Engineer: The target is a bacterial phosphotyrosine protein phosphatase I domain-containing protein.

Target sequence: MTTRTSADSKLLLFVCTGNFYRSRHAEALFNWHAERHGLAARAFSRGLLTSLVADEPTLLSRDTERRLGELGIPLHHTGAAPTQLRKEDLARAHRTIALKRDEHHAMMRQSHPEWADRIEYWTVHDIDFLEPAHALPQIEARVLELVREFGGPA

Starting binder: MSLREILREIAKKYGLNAKELLSIVEEIERIAKAILGEEEFAKIRRSFTNIKATLLSLAVEEEAEEEARQ

Backbone model:
């Protein structure tokens, strides 16, 4: 069985605030499925305000690392560290998805106003304050929908 | 009730805007870190980050609304 080459792949950009937790999870999960199923798409991720996580003792959320480990997904499917969103990232991505509209739309309008109404926004139910691990399963479900959209398993 | 709604109601209850509440949360976080130490603080660090990110988003929104009225 041959896998598709990445040379013609669509490039997806996942955005959250810190690029420490949510967007790194989405990136790793999508890339793992893309490699496994030979999809013509790859993902990267960025943060709207990575300074918010600058004092974290690790470069990746322990919750994200733990959950990816539970799923058997190697960490190399996401980047080494939180990375700030730049306009060049937005320009080169074929699709950009900010993971939480009610948090990210205002921030996008402030820092990247020409893109704020041109990108996609997901809505994640935010009971993180009360149920801290709740965000990852919601993100996983949405990423699996994307995998199917690019021809992955139903 | 979402975290955003909870924080908005707290701010309203105490007559604060989101930026002011953010400043208070940052002070509480600093105190919590000093009291608990890094090992114990690590267990709640993400909750503080989520609260701060939500308040930053609210503060940006409030500033935009105020500028639009002027």
């Amino acid at each position: 069985m041959t896998t598709r080459t990445s040379a013609d792949s669509k490039l997806l950009l996942f955005v959250c605030t810190g690029n420490f937790y949510r967007s790194r999870h989405a990136e790793a999960l999508f890339n793992w499925h893309a490699e496994r199923h030979g999809l013509a798409a790859r993902a990267f991720s960025r943060g709207l305000l990575t300074s918010l996580v600058a004092d974290e003792p690790t470069l990746l959320s322990r919750d994200t690392e733990r959950r990816l480990g539970e799923l058997g997904i190697p960490l190399h499917h996401t980047g080494a560290a939180p990375t700030q969103l730049r306009k060049e990232d937005l320009a080169r991505a074929h699709r950009t998805i900010a993971l939480k509209r009610d948090e990210h739309h205002a921030m996008m309008r402030q820092s990247h106003p020409e893109w704020a109404d041109r990108i996609e926004y997901w809505t994640v139910h935010d009971i993180d304050f009360l149920e801290p691990a709740h965000a990852l399963p919601q993100i996983e479900a949405r990423v699996l929908e994307l995998v199917r959209e690019f021809g992955g398993p139903a | 009730m979402s975290l955003r709604e909870i924080l908005r109601e707290i701010a309203k209850k105490y007559g604060l805007n989101a930026k002011e509440l953010l400043s208070i949360v940052e002070e509480i976080e600093r105190i919590a870190k000093a009291i608990l130490g890094e090992e114990e603080f690590a267990k709640i660090r993400r909750s503080f980050t989520n609260i701060k990110a939500t308040l930053l988003s609210l503060a940006v929104e409030e500033e935009a609304e105020e500028e639009a009225r002027q």

Analyst: All structures and outcomes here are computed predictions, untested by experiment.

Engineer: The first design makes E38S in the binder's third helix, where Glu38 only grazes target Pro57. Is it predicted to enhance affinity, reduce it, or be neutral?

Analyst: Neutral. Ser38 makes no lasting target contact, and the glutamate probably contributed little. The starting sequence remains the working design.

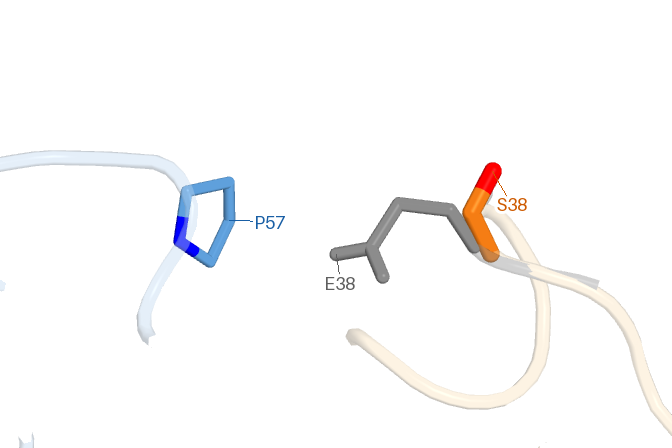
E38S near target Pro57, with the old side chain gray, the new one orange and target residues blue. Each close-up shows one of several predicted models, with close polar atoms joined by dashes; the text follows the consensus of the predictions, so the two can differ.

Engineer: Binder Arg45, in the same helix, forms salt bridges with target Asp55 and Glu56, hydrogen-bonds to the Asp55 backbone and rests against Glu56 and Pro57. What's the predicted binding outcome of R45L?

Analyst: A reduction, so it is dropped. The binder can no longer be placed reliably, plausibly because leucine offers that acidic patch neither charge nor side-chain hydrogen bonds.

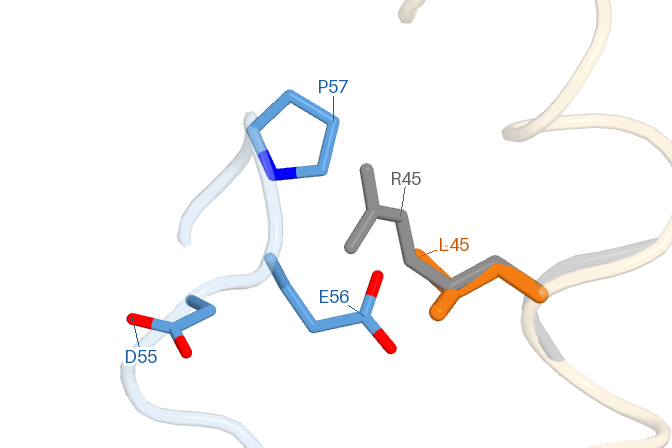
R45L with target Asp55, Glu56 and Pro57.

Engineer: Further along, binder Ser57 hydrogen-bonds to the backbone of target Asp102 and Glu103. Does S57H make the modelled binder less effective?

Analyst: Yes, less effective, and we keep serine. The binding arrangement becomes uncertain. A ring may be too bulky where a small hydroxyl reaches the target's backbone.

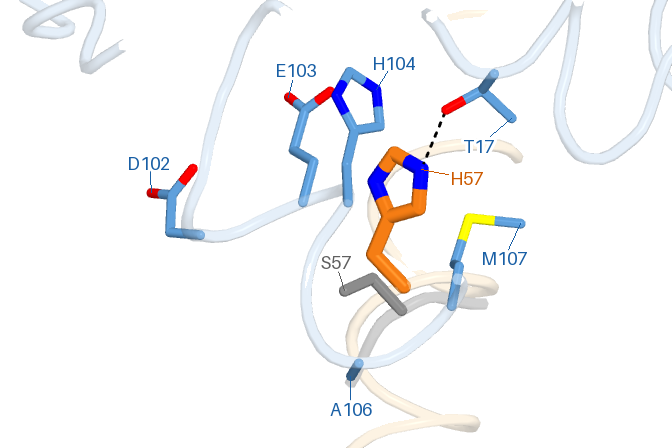
S57H with target residues including Asp102, Glu103 and Met107.

Engineer: Back at Arg45 and its salt bridges, does R45K compromise predicted binding relative to the working design?

Analyst: No, it matches it, and arginine stays. Lys45 keeps both salt bridges, though the backbone bond and Pro57 contact go. Elsewhere, binder Leu56 leaves target Leu52, and binder Ser57 loses its bond to target Asp102. Compared with leucine, this suggests positive charge is what counts.

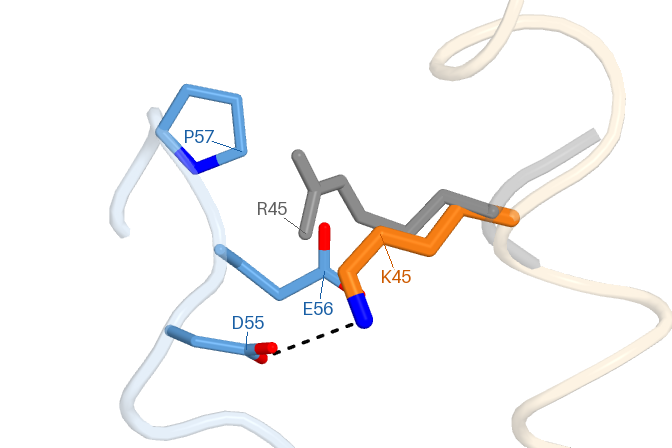
R45K with target Asp55, Glu56 and Pro57.

Engineer: Leu3, in the binder's first helix, lies against target Phe129. How would you classify the expected effect of L3E on affinity?

Analyst: Neutral, so it isn't adopted. Glu3 still touches Phe129 and hydrogen-bonds to its backbone, perhaps offsetting repulsion from nearby target Asp128. Binder Arg46 also loses its hydrogen bond to target Tyr21.

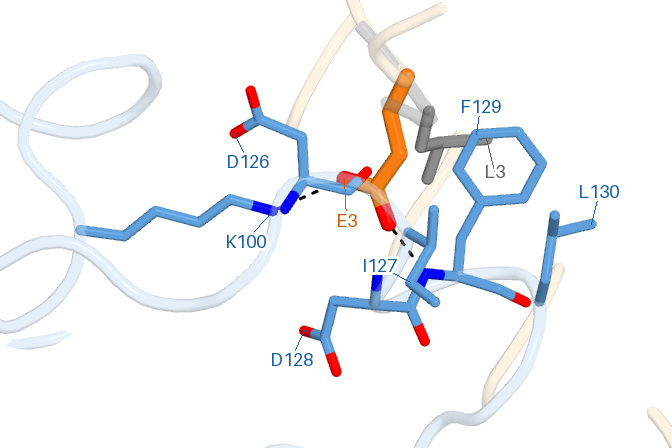
L3E with target residues including Asp128 and Phe129.

Engineer: Leu56, in the binder's third helix, contacts target Leu52. What's the computed outcome of L56I?

Analyst: An improvement, and it becomes the working design. Ile56 meets target Leu49 instead, while binder Ala53 eases away from target Thr17. Isoleucine is similarly hydrophobic but branches closer to the backbone, a shape that may suit this leucine patch better.

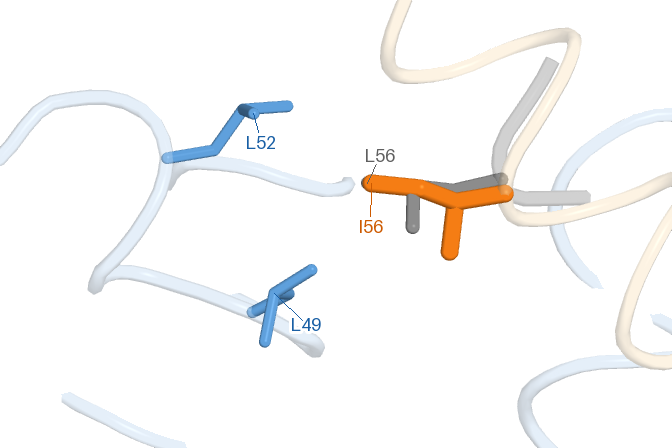
L56I with target Leu49 and Leu52.

Engineer: Next come M1K and S57M together. Met1, at the binder's tip, brushes target Asp128 and Phe129, while Ser57 bonds to the backbone of target Asp102 and Glu103. Is the binder predicted to be less effective?

Analyst: Yes, far less, with no dependable placement on the target. Both changes are dropped. Their effects can't be separated, although the histidine result makes a larger residue at binder position 57 the likelier suspect.

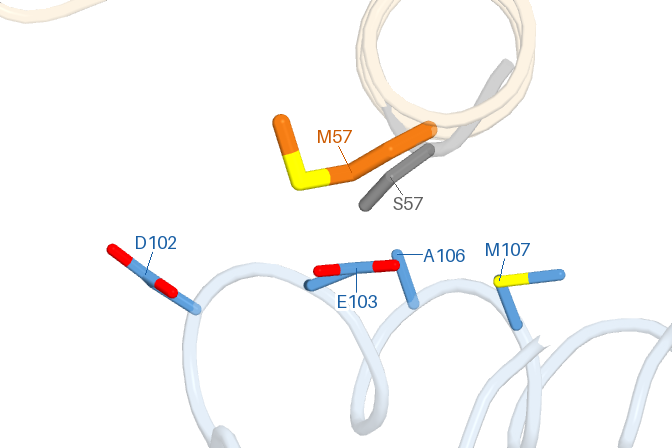
S57M with target Asp102, Glu103, Ala106 and Met107.

Engineer: Now R46P with A53S, both in the third helix. Binder Arg46 hydrogen-bonds to target Tyr21 and Ser61 and forms a salt bridge with Asp63. Binder Ala53 skims target Thr17, Leu52 and Glu103. Does the pair compromise modelled binding?

Analyst: No, it matches the working design, which stays as it is. Pro46 sits against target Pro132, while Ser53 touches target Thr17 and hydrogen-bonds to Glu103. These gains might offset the arginine's lost bonds, but neither change is isolated.

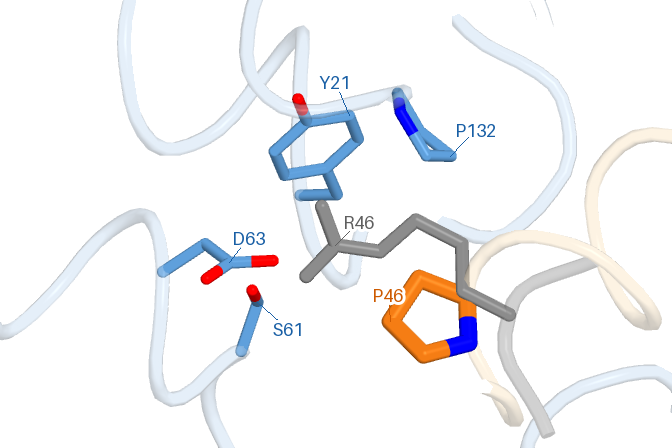
R46P with target Tyr21, Ser61, Asp63 and Pro132.

Engineer: Take A53V alone, replacing that lightly touching alanine. Is it predicted to enhance affinity, reduce it, or be neutral?

Analyst: To reduce it, so alanine stays. Val53 makes fuller contact with target Thr17, Leu52 and Glu103, yet that brings no benefit. Its branched side chain may crowd a partly polar spot that accommodates alanine or serine.

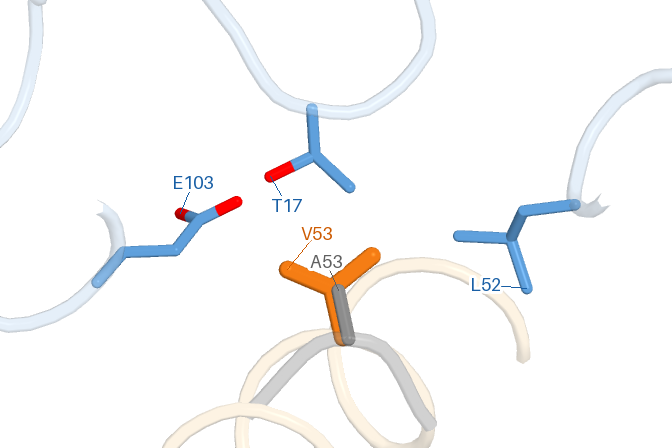
A53V with target Thr17, Leu52 and Glu103.

Engineer: One helical turn earlier, binder Thr49 rests on target Leu52. What's the expected outcome of T49S?

Analyst: A reduction, and it is set aside. Ser49 only just reaches target Leu52 and Glu56, and binder Arg45 loses its salt bridge to target Asp55. Threonine's methyl group may help seat this stretch of helix.

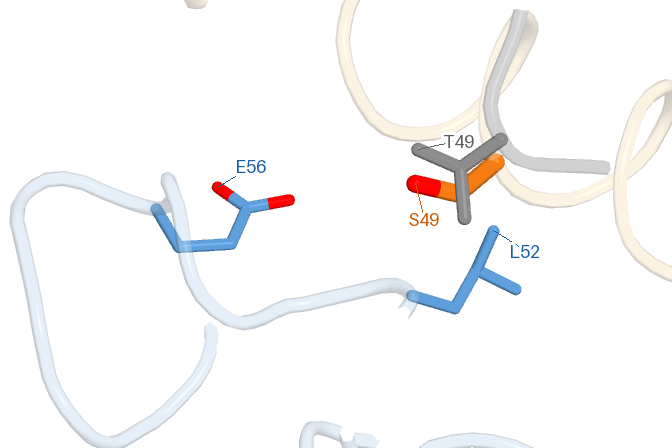
T49S with target Leu52 and Glu56.

Engineer: In the working design, Arg45 still pairs with target Asp55 and Glu56. Does R45W leave the binder less effective in the predictions?

Analyst: Yes, so arginine remains. Trp45 lies against target Phe20, Tyr21 and Ser61 instead. Binder Asn50 gains a hydrogen bond to target Asp126, but binder Glu29 comes close to the similarly charged target Glu56. Aromatic contact apparently cannot replace the positive charge.

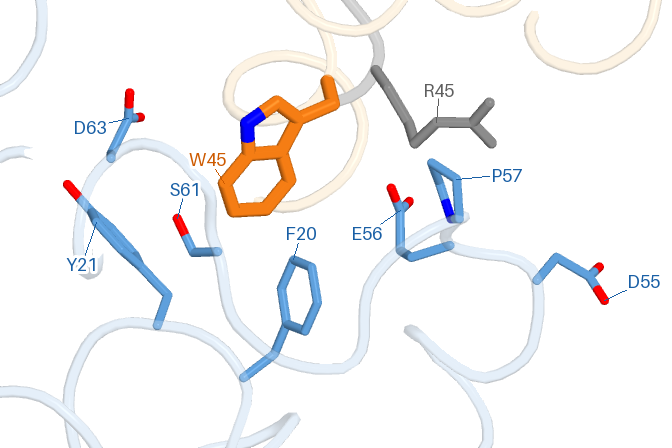
R45W with target residues including Phe20, Tyr21, Asp55 and Glu56.

Engineer: Its neighbour Arg46 bonds to target Tyr21, Ser61 and Asp63. Does R46E compromise predicted binding?

Analyst: Yes, and it is discarded. Glu46 still touches Tyr21 and bonds to Ser61, but puts negative charge beside Asp63. Binder Ala53 gains contact with target Thr17, while binder Arg45 loses target Asp55. Since proline was tolerated alongside A53S, repulsion may matter more than losing arginine.

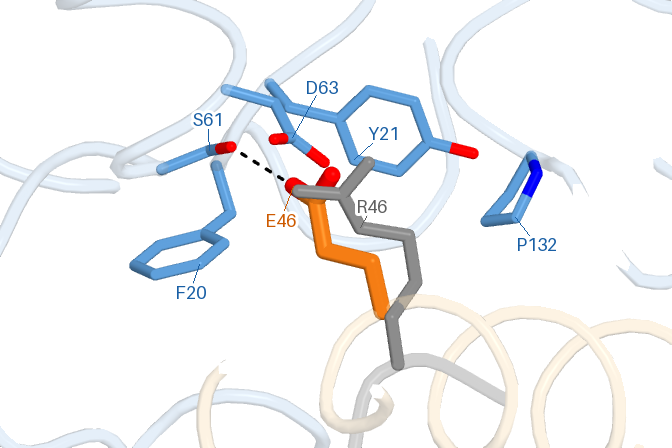
R46E with target residues including Tyr21, Ser61 and Asp63.

Engineer: Then S47K with V60A, also in the third helix. Binder Ser47 has no stable target contact, and binder Val60 sits against target Ala106 and Gln110. How would you classify the pair's predicted effect?

Analyst: Affinity-enhancing, and both enter the working design. Lys47 forms a salt bridge with target Glu131, while Ala60 keeps valine's partners with less bulk. The added charge, a closer fit, or both could be responsible.

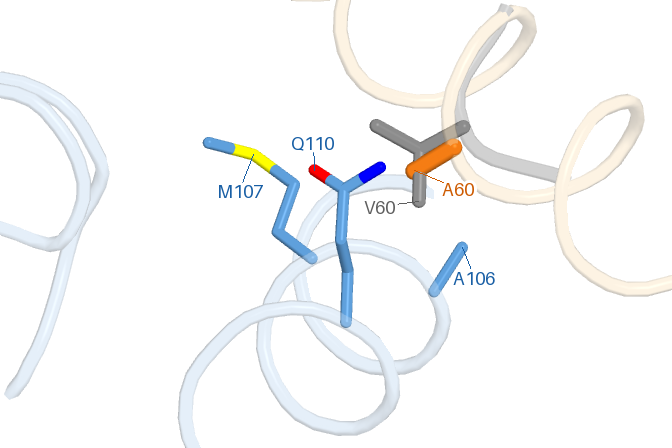
V60A with target Ala106, Met107 and Gln110.

Engineer: Nearby, binder Asn50 now touches target Pro132. What's the modelled outcome of N50S?

Analyst: No meaningful shift, so asparagine stays. Ser50 has no persistent contact. Binder Ile51 replaces Ile6 against target Phe129, and binder Ser57 regains its backbone bond to target Asp102. The asparagine's contact seems dispensable.

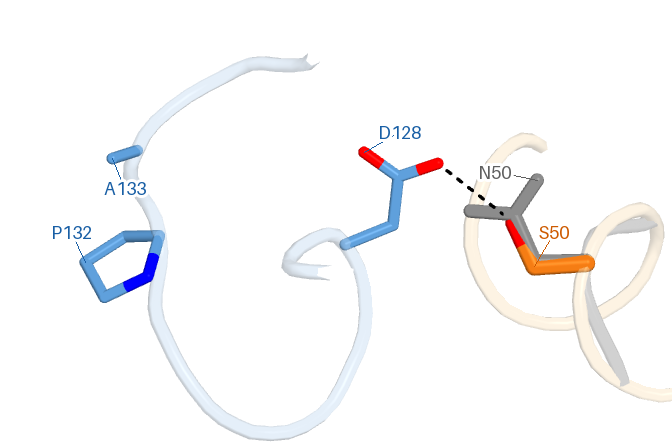
N50S with target Asp128, Pro132 and Ala133.

Engineer: In the working design, Ile6 of the first helix leans on target Phe129. Is I6E expected to make the binder less effective?

Analyst: No, more effective, and it joins the working design. Glu6 makes no regular target contact, and binder Thr49 leaves target Leu52. However, binder Arg46 gains a salt bridge with target Glu131 and contact with Pro132. The benefit may come indirectly from repositioning, as glutamate's own contacts don't explain it.

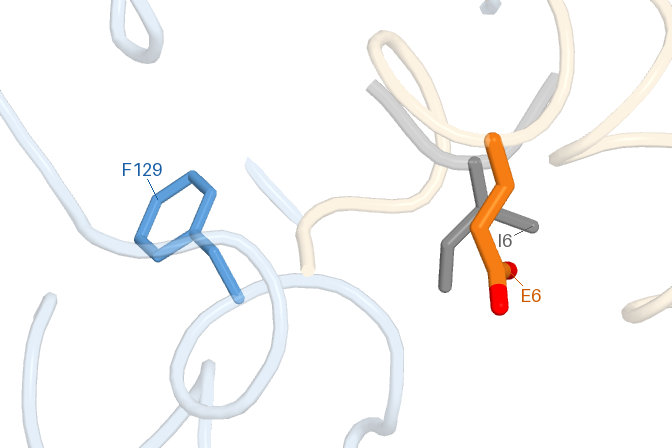
I6E with target Phe129.

Engineer: Also in that helix, binder Arg4 hydrogen-bonds to the backbone of target Asp102. Does R4V compromise predicted binding?

Analyst: Yes, and arginine is retained. Val4 loses touch with the target, probably being too short, and its side chain cannot donate that bond. New contacts from binder Ile51 to target Phe129 and binder Glu61 to target Ala106 evidently don't compensate.

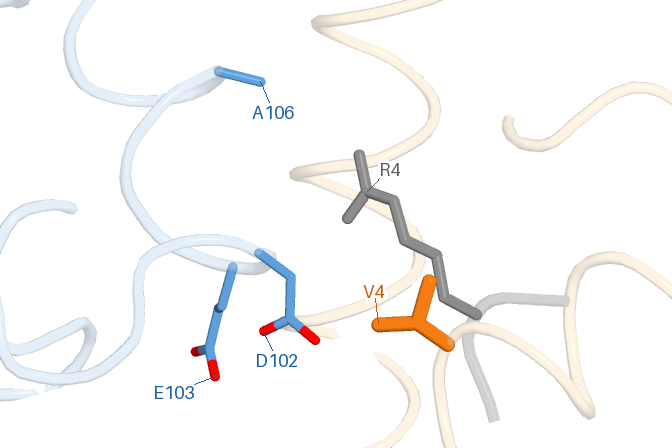
R4V with target Asp102, Glu103 and Ala106.

Engineer: Which design comes out best overall?

Analyst: The one carrying I6E, S47K, L56I and V60A. It is predicted to bind far better than the start, with a confidently modelled interface.

Final binder: MSLREELREIAKKYGLNAKELLSIVEEIERIAKAILGEEEFAKIRRKFTNIKATLISLAAEEEAEEEARQ

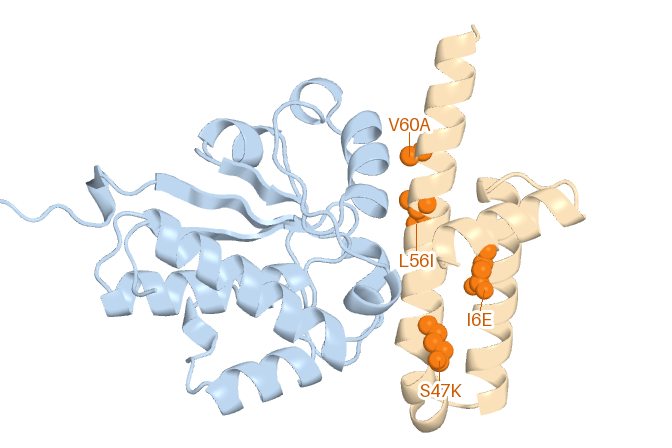
The final complex, with the target pale blue, the binder pale orange and side chains that differ from the start as orange spheres.

Engineer: What does this target want from a binder?

Analyst: The predictions favor positive charges facing its acidic residues. Binder position 45 wants arginine or lysine near target Asp55 and Glu56, and binder Lys33 also pairs with Asp55. Binder Arg46 reaches target Asp63 and Glu131. Lys47 and Ala60 are favored as a pair, though Lys47's salt bridge is absent from the final model.

They also favor binder Ile56 against target Leu49 and Leu52, small Ser57 at the backbone of target Glu103, and long Arg4 reaching the backbone of target Asp102. Binder position 6 does better with glutamate than with isoleucine touching target Phe129.

In the binder, they argue against hydrophobic replacements at 4 or 45, negative charge at 46, trimming Thr49 to serine, and added bulk at 53 or 57.